The target is a DUF6678 family protein from Hyphomicrobiales.

Target sequence: MNDTKWNELRLAMDAIEPSPLWSTLVTNGCRAAKDRDWYYHFRNGGYEDIIPVDIFAEGAEHRERILAAIKQIHLPGEVTDDGFRIYGYAEPGQAIDYL

Starting minibinder sequence: QSIKELYKRLEKYPKFLKYKKNFDEYIKMLIKKGKETGDYKKYEKKILKRINKDLNYYAEYDKHNQ

Predicted complex (target, then binder):
């Protein structure tokens, strides 16, 4: 995923009240602790090594607002039990749908 | 213990240095908020919390590079 799409996601999630918790998995295998700061903290490590970001919804209305924003950006991802997963990279042999 | 001492510890991590500009913008915003609201203690606590969280993250990140 290019930096423009990551910035669109970042700003869209920042605009939601409350901003959803997020947690990245990066290419060296490190998982970030959950955080709610999208505008400043999400970009602190850059975007180049994000395998996915997991986004955590807090109730049905919150989930719908998050999904609507994701759909407007046309991001590769999937629904998870607790929200959404947005991919920066595809694993070999992984089929990735757009939300 | 001080913000300055903890910040120097962050500077030991190459991943932090690569994106230091983004981190510094966040700290500057928190300092500005402290000045604007007059609630210096609140925003000092937020800065310390962020630095300590990032120190933990970068220590863990480096373990994955071994």
């Amino acid at each position: 995923m290019n930096d423009t799409k990551w910035n669109e996601l970042r700003l869209a999630m920042d605009a939601i009240e409350p901003s959803p918790l997020w947690s990245t998995l990066v290419t060296n295998g490190c998982r970030a602790a959950k955080d709610r700061d999208w505008y400043y903290h999400f970009r602190n490590g850059g975007y180049e090594d994000i395998i996915p970001v997991d986004i955590f919804a807090e109730g049905a209305e919150h989930r719908e607002r998050i999904l609507a924003a994701i759909k407007q950006i046309h991001l590769p991802g999937e629904v998870t039990d607790d929200g959404f997963r947005i991919y920066g990279y595809a694993e070999p042999g992984q089929a990735i749908d757009y939300l | 213990q001080s913000i300055k001492e903890l910040y120097k510890r962050l500077e030991k991590y190459p991943k932090f240095l690569k994106y230091k500009k983004n981190f510094d913008e966040y700290i500057k915003m928190l300092i500005k908020k402290g000045k604007e609201t007059g609630d210096y203690k609140k925003y000092e606590k937020k800065i310390l919390k962020r630095i300590n969280k990032d120190l933990n993250y970068y220590a863990e990140y480096d373990k994955h590079n071994q």

All structures and effects on binding described here are computed predictions rather than measurements.

## Trial 1: Y19M

The binder mutation Y19M is predicted to improve binding. In helix 2, Y19 lies against the target's N44, G45 and G46 and hydrogen-bonds to its E48. Methionine gives up G46 and E48 but reaches R43, and binder N22 exchanges its hydrogen bond to the R43 backbone for another with the same residue. A flexible, nonpolar side chain may follow this loop more closely than a rigid ring. The variant becomes the current lead.

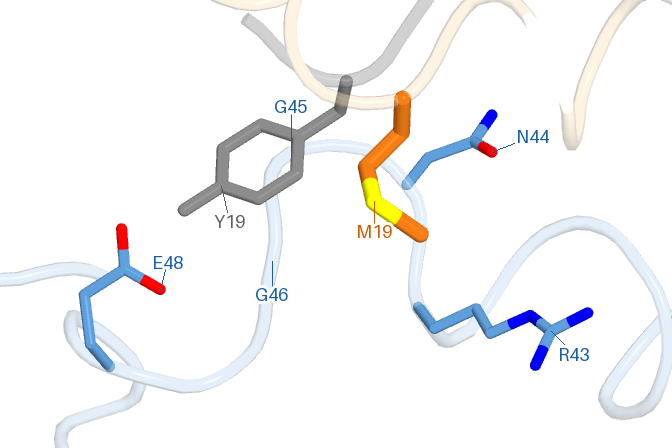
Y19M beside target R43, N44, G45, G46 and E48, with the old side chain gray, the new one orange and target residues blue. Dashes in these pictures mark polar contacts in a single prediction; only those that persist from model to model count as bonds in the text.

## Trial 2: M29L

The predicted effect of M29L, further along helix 2, is negative. Both methionine and leucine rest against the target's Y40, so the contacts do not explain the difference. The shorter, branched leucine may simply fit the ring less well.

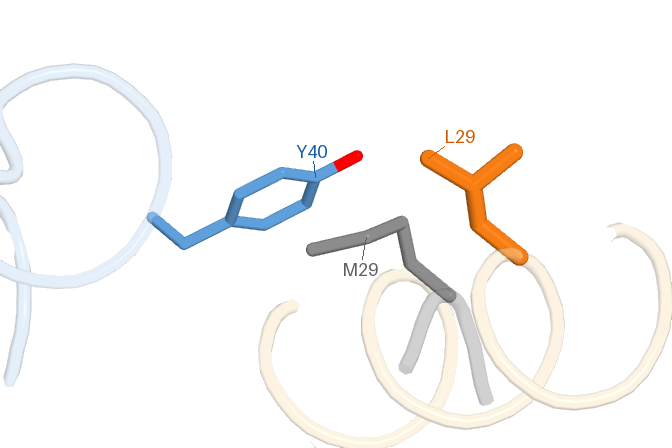
M29L beside target Y40.

## Trial 3: H64N

H64N, near the end of helix 3, is predicted to destabilize the complex. Histidine covers the target's N28, G29 and C30, whereas asparagine touches only N28, hydrogen-bonding to its backbone. Elsewhere, binder D54, Y58 and Y61 gain hydrogen bonds while N22 and R50 lose them. Reduced coverage of the loop may contribute to the decline.

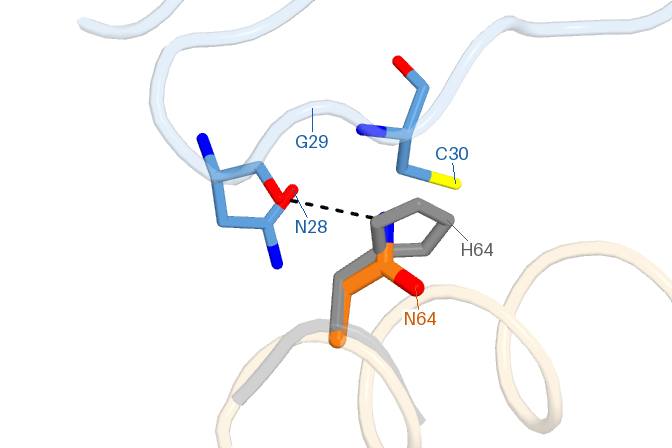
H64N beside target N28, G29 and C30.

## Trial 4: N22H

By the score, N22H is inferior to the current lead. From helix 2, asparagine hydrogen-bonds to the target's R43, N44 and Y40 backbone. Histidine retains only R43, and binder M19 loses its contact with that arginine. The larger ring may be harder to accommodate along this loop.

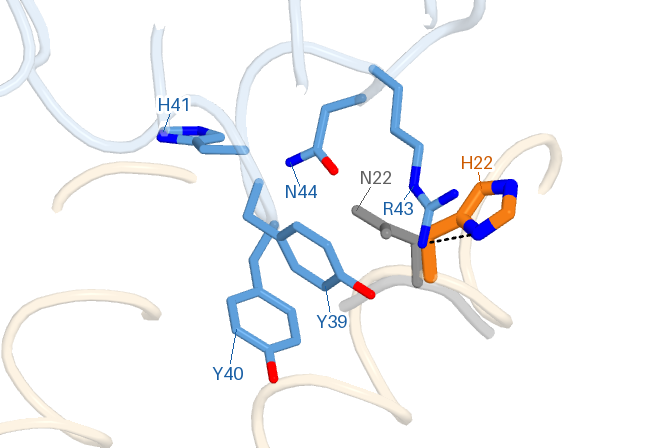
N22H beside target Y39, Y40, H41, R43 and N44.

## Trial 5: K53M

K53M, in helix 3, is predicted to impair binding. Lysine forms a salt bridge with the target's D35 and a hydrogen bond to the backbone of K34. Methionine has similar reach but no charged amine, and it only grazes these residues, suggesting that the amine is what matters.

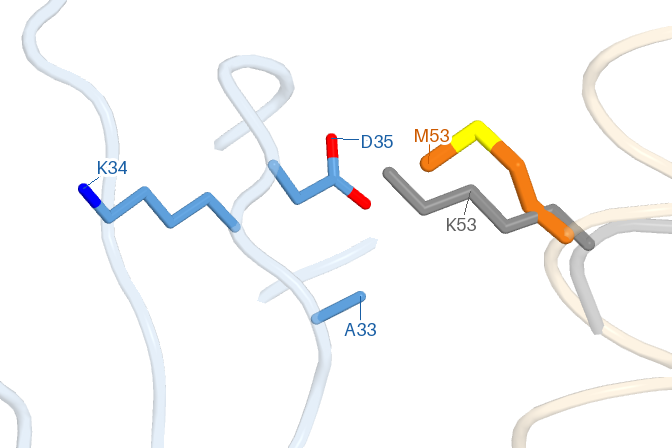
K53M beside target A33, K34 and D35.

## Trial 6: K53V

For K53V, the predicted effect is negative. Short, nonpolar valine makes only faint contact with the target's D35 and H41, and a new hydrogen bond from binder D54 to H41 does not compensate. Both replacements at position 53 thus point to the value of a positive charge near D35.

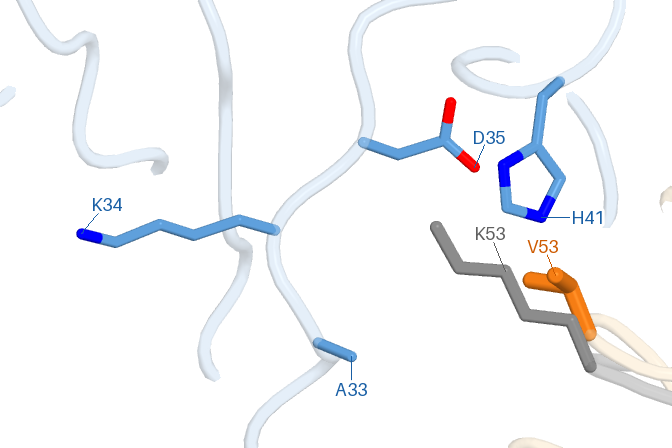
K53V beside target A33, K34, D35 and H41.

## Trial 7: M29L and H64W

Together, M29L and H64W are predicted to destabilize the complex severely. No reliable binding pose emerges, so it is unclear what becomes of their contacts with the target's Y40 and N28–C30 loop. M29L alone costs less, which casts suspicion on the bulky tryptophan or on the combination.

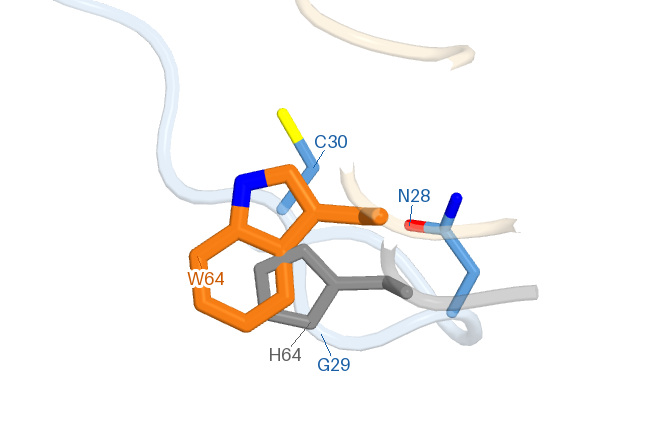
H64W beside target N28, G29 and C30.

## Trial 8: Y57D

Y57D is predicted to impair binding greatly. In helix 3, Y57 lays its ring against the target's C30 and A32, and with aspartate the model cannot place the binder confidently. A short, charged side chain is probably a poor cover for these small, largely nonpolar residues.

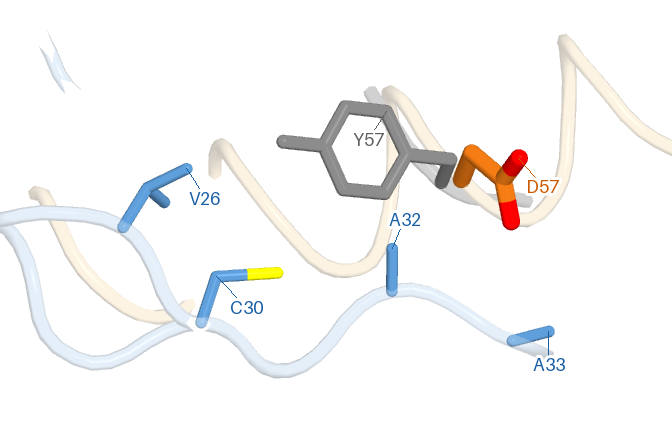
Y57D beside target V26, C30, A32 and A33.

## Trial 9: N22G and H64W

The pair N22G and H64W is far inferior by the score, and its docking is uncertain. Glycine removes the side chain that hydrogen-bonds to the target's Y40, R43 and N44, while tryptophan enlarges the ring facing its N28–C30 loop. H64W is shared with trial 7, but this trial cannot apportion the loss.

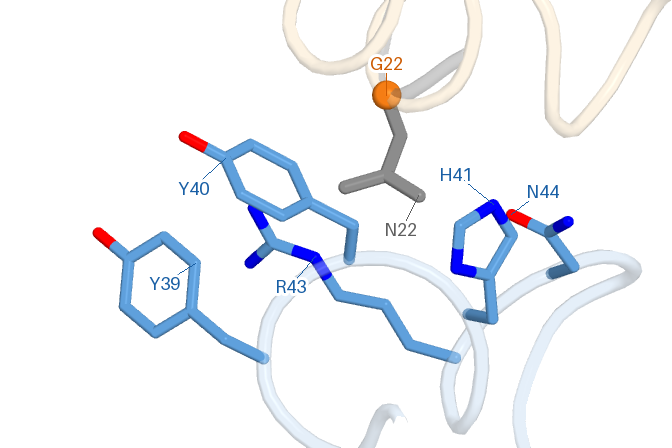
N22G laid onto the earlier design's pose, beside target Y39, Y40, H41, R43 and N44.

## Trial 10: F23L

F23L, in helix 2, has a negative predicted effect. Phenylalanine only brushes the target's N44, and leucine makes no persistent target contact. Binder M19 also loses its packing against target R43. With so little direct contact at stake, the ring may act indirectly by supporting neighboring side chains.

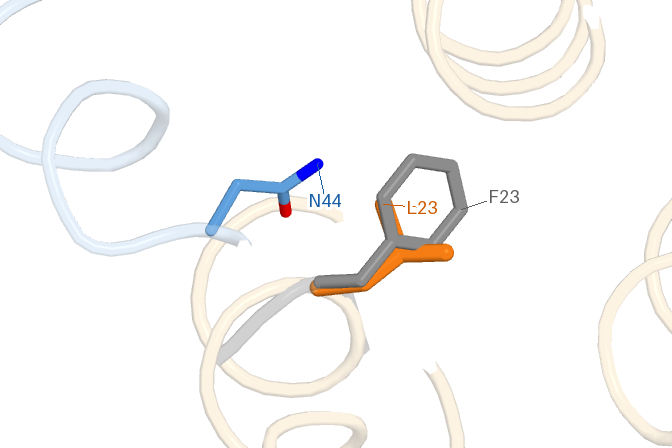
F23L beside target N44.

## Trial 11: Y61H

A large destabilization of the complex is predicted for Y61H. From helix 3, Y61 sits against the target's V26, N28 and C30, and its backbone hydrogen-bonds to N28. The histidine variant has no dependable pose. Although still aromatic, the smaller and more polar ring probably covers this patch inadequately.

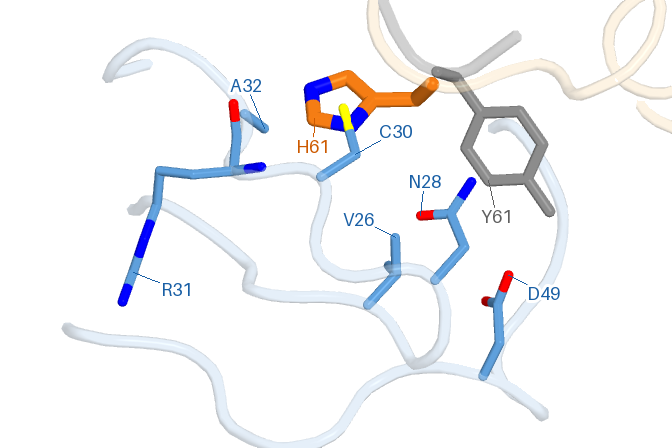
Y61H laid onto the earlier design's pose, near target V26, N28, C30 and D49.

## Trial 12: R50K

The predicted effect of R50K, in helix 3, is strongly negative. Arginine forms a salt bridge with the target's D35 while both hydrogen-bonding to H41 and resting against it. Lysine preserves the charge, yet the binder's placement becomes uncertain. Arginine's flat guanidinium group, with its multiple hydrogen-bond donors, may be needed to engage both partners.

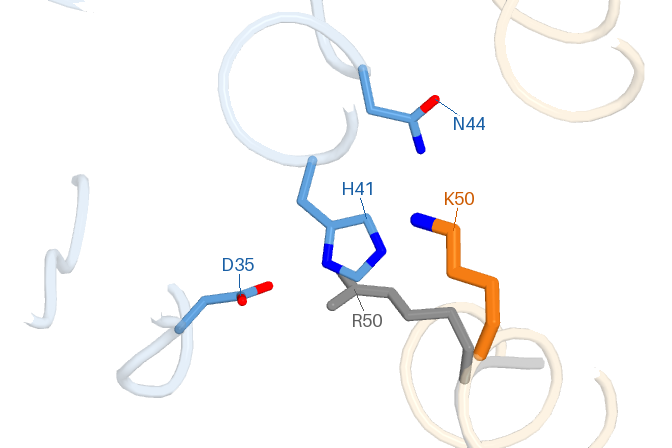
R50K beside target D35, H41 and N44.

## Trial 13: R50K and Y61Q

Combining R50K with Y61Q is predicted to impair binding severely, and no trustworthy pose results. The variant lacks both the arginine facing target D35 and H41 and the ring covering target V26, N28 and C30. Since R50K alone causes a large loss, little can be concluded about the glutamine.

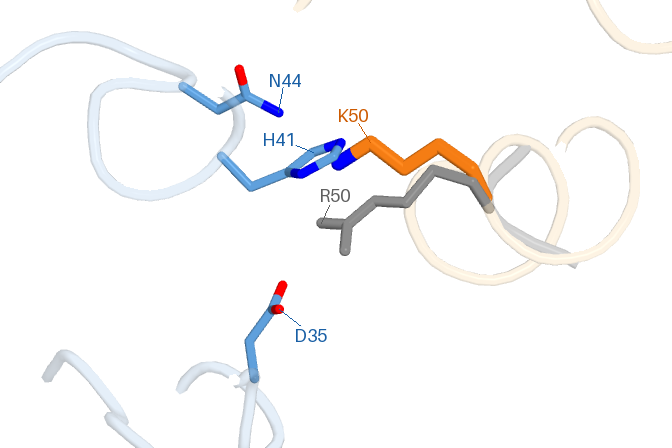
R50K laid onto the earlier design's pose, beside target D35, H41 and N44.

## Trial 14: M19E

M19E proves inferior by the score. Glutamate hydrogen-bonds to the target's N44 and still touches G45, but loses methionine's packing against R43. Binder K15 also disengages from G45, and N22 loses a hydrogen bond to R43. A carboxylate may suit this loop poorly, given the target's acidic E48 and D49 nearby.

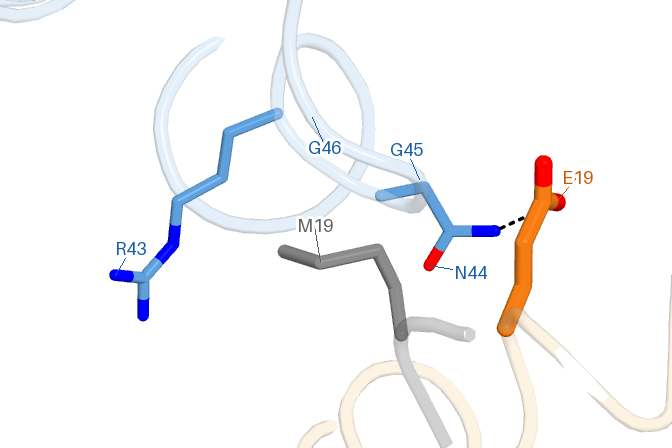
M19E beside target R43, N44, G45 and G46.

## Trial 15: K15L and M19L

Introducing K15L and M19L into helix 2 is predicted to destabilize the complex greatly, leaving the binding mode unresolved. Leucine cannot reproduce K15's salt bridge with target D49 or its hydrogen bond to the G45 backbone. At position 19, branching may hinder packing along the target's R43–G45 stretch. Either mutation, or both, could be responsible.

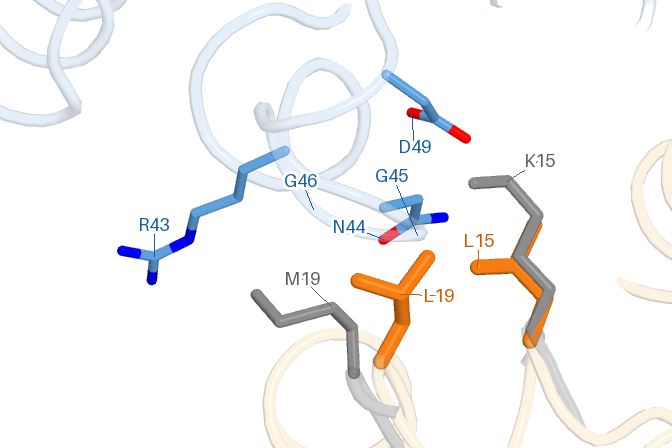
K15L and M19L laid onto the earlier design's pose, beside target R43, N44, G45, G46 and D49.

## Trial 16: M29F

M29F is predicted to impair binding. Phenylalanine maintains the contact with target Y40, but binder M19 loses its packing on R43 and R50 its hydrogen bond to H41, while D54 and Y58 gain hydrogen bonds. As leucine also fares worse, methionine's flexibility may matter more here than hydrophobicity alone.

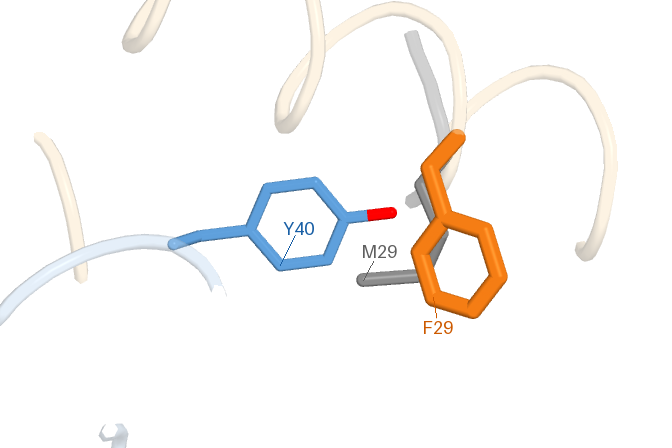
M29F beside target Y40.

## Trial 17: Y61R

By the score, Y61R is far inferior to the current lead, and the model finds no convincing pose. Arginine is long enough to replace tyrosine but brings a charge to the target's V26 and C30. Together with Y61H, this suggests that the patch prefers a large, uncharged ring.

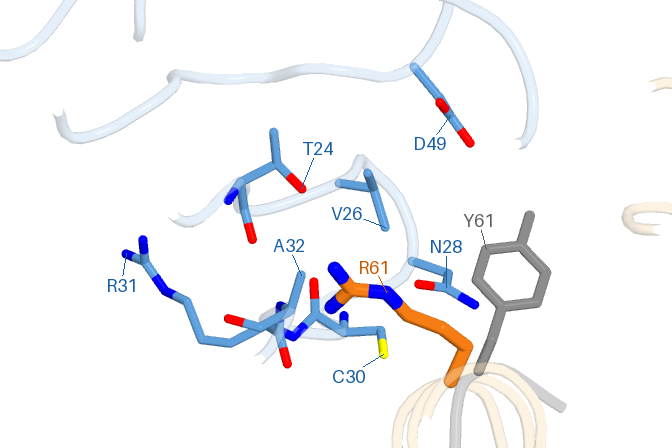
Y61R laid onto the earlier design's pose, near target V26, N28, C30 and D49.

## Trial 18: N22G and K28N

The binder mutations N22G and K28N, both in helix 2, are predicted to improve binding greatly. Glycine gives up asparagine's hydrogen bonds and only skims the target's Y39, Y40, R43 and N44. Binder position 28 has no lasting target contact before or after. Meanwhile, binder M19 leaves R43 to pack against Y40 and H41, and K15 shifts its hydrogen bond from the backbone of G45 to that of G46.

Removing the side chain at position 22 may let the helix and target loop settle together differently, although neither mutation is tested alone. Both are carried forward into the current lead.

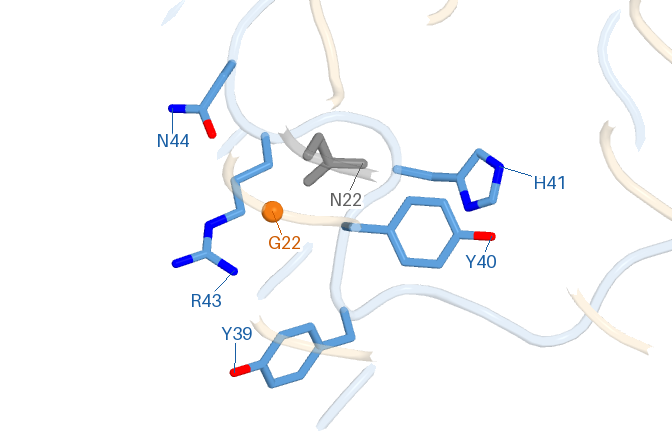
N22G beside target Y39, Y40, H41, R43 and N44.

## Trial 19: H64W

On this background, H64W has a strongly negative predicted effect. Tryptophan still covers the target's N28, G29 and C30 but loses histidine's hydrogen bond to the N28 backbone. Far away, binder M19 slips from Y40 and H41 to N44 and G45, and K15 loses its bond to G46. The oversized ring may displace the whole binder, which would also fit the losses in trials 7 and 9.

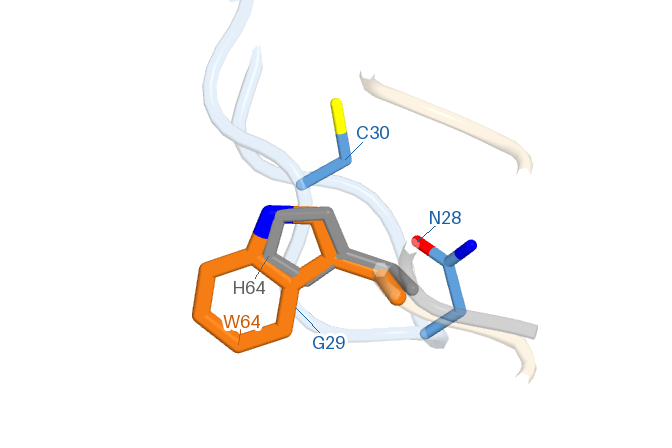
H64W beside target N28, G29 and C30.

## What the target wants from a binder

The best design is that of trial 18, which carries Y19M, N22G and K28N. It is far superior to the starting design by the score, and its interface is predicted with confidence.

Final sequence: QSIKELYKRLEKYPKFLKMKKGFDEYINMLIKKGKETGDYKKYEKKILKRINKDLNYYAEYDKHNQ

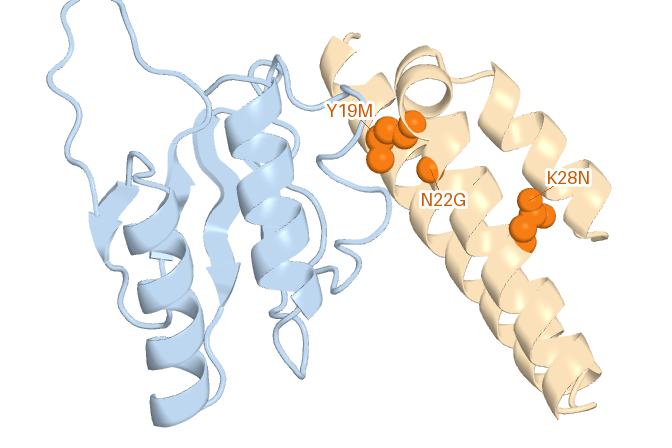
The final complex, with the target pale blue, the binder pale orange and side chains that differ from the start as orange spheres.

On helix 3, the predictions favor tyrosines at binder positions 57 and 61 to cover the target's V26, C30 and A32. Histidine at 64 both covers the N28–C30 loop and hydrogen-bonds to it, outperforming smaller and larger replacements. Near target D35, they favor arginine at 50, which in the final model also engages Y40, and lysine at 53, which bonds to the K34 backbone.

On helix 2, they favor flexible methionine at 19, against the target's Y40 and H41, and glycine at 22 when accompanied by K28N. F23 and Y26 add aromatic packing on Y40, and methionine is preferred at 29 despite making no steady contact in the final model. Binder K15, K18 and E25 form salt bridges with target D49, E48 and R43, respectively, though their individual contributions are untested.

The predictions argue against charged side chains at binder positions 19, 57 and 61, nonpolar ones at 53, and larger rings at 22 and 64. Even conservative exchanges such as R50K and Y61H are predicted to be costly, suggesting that this target selects for side-chain shape as well as charge.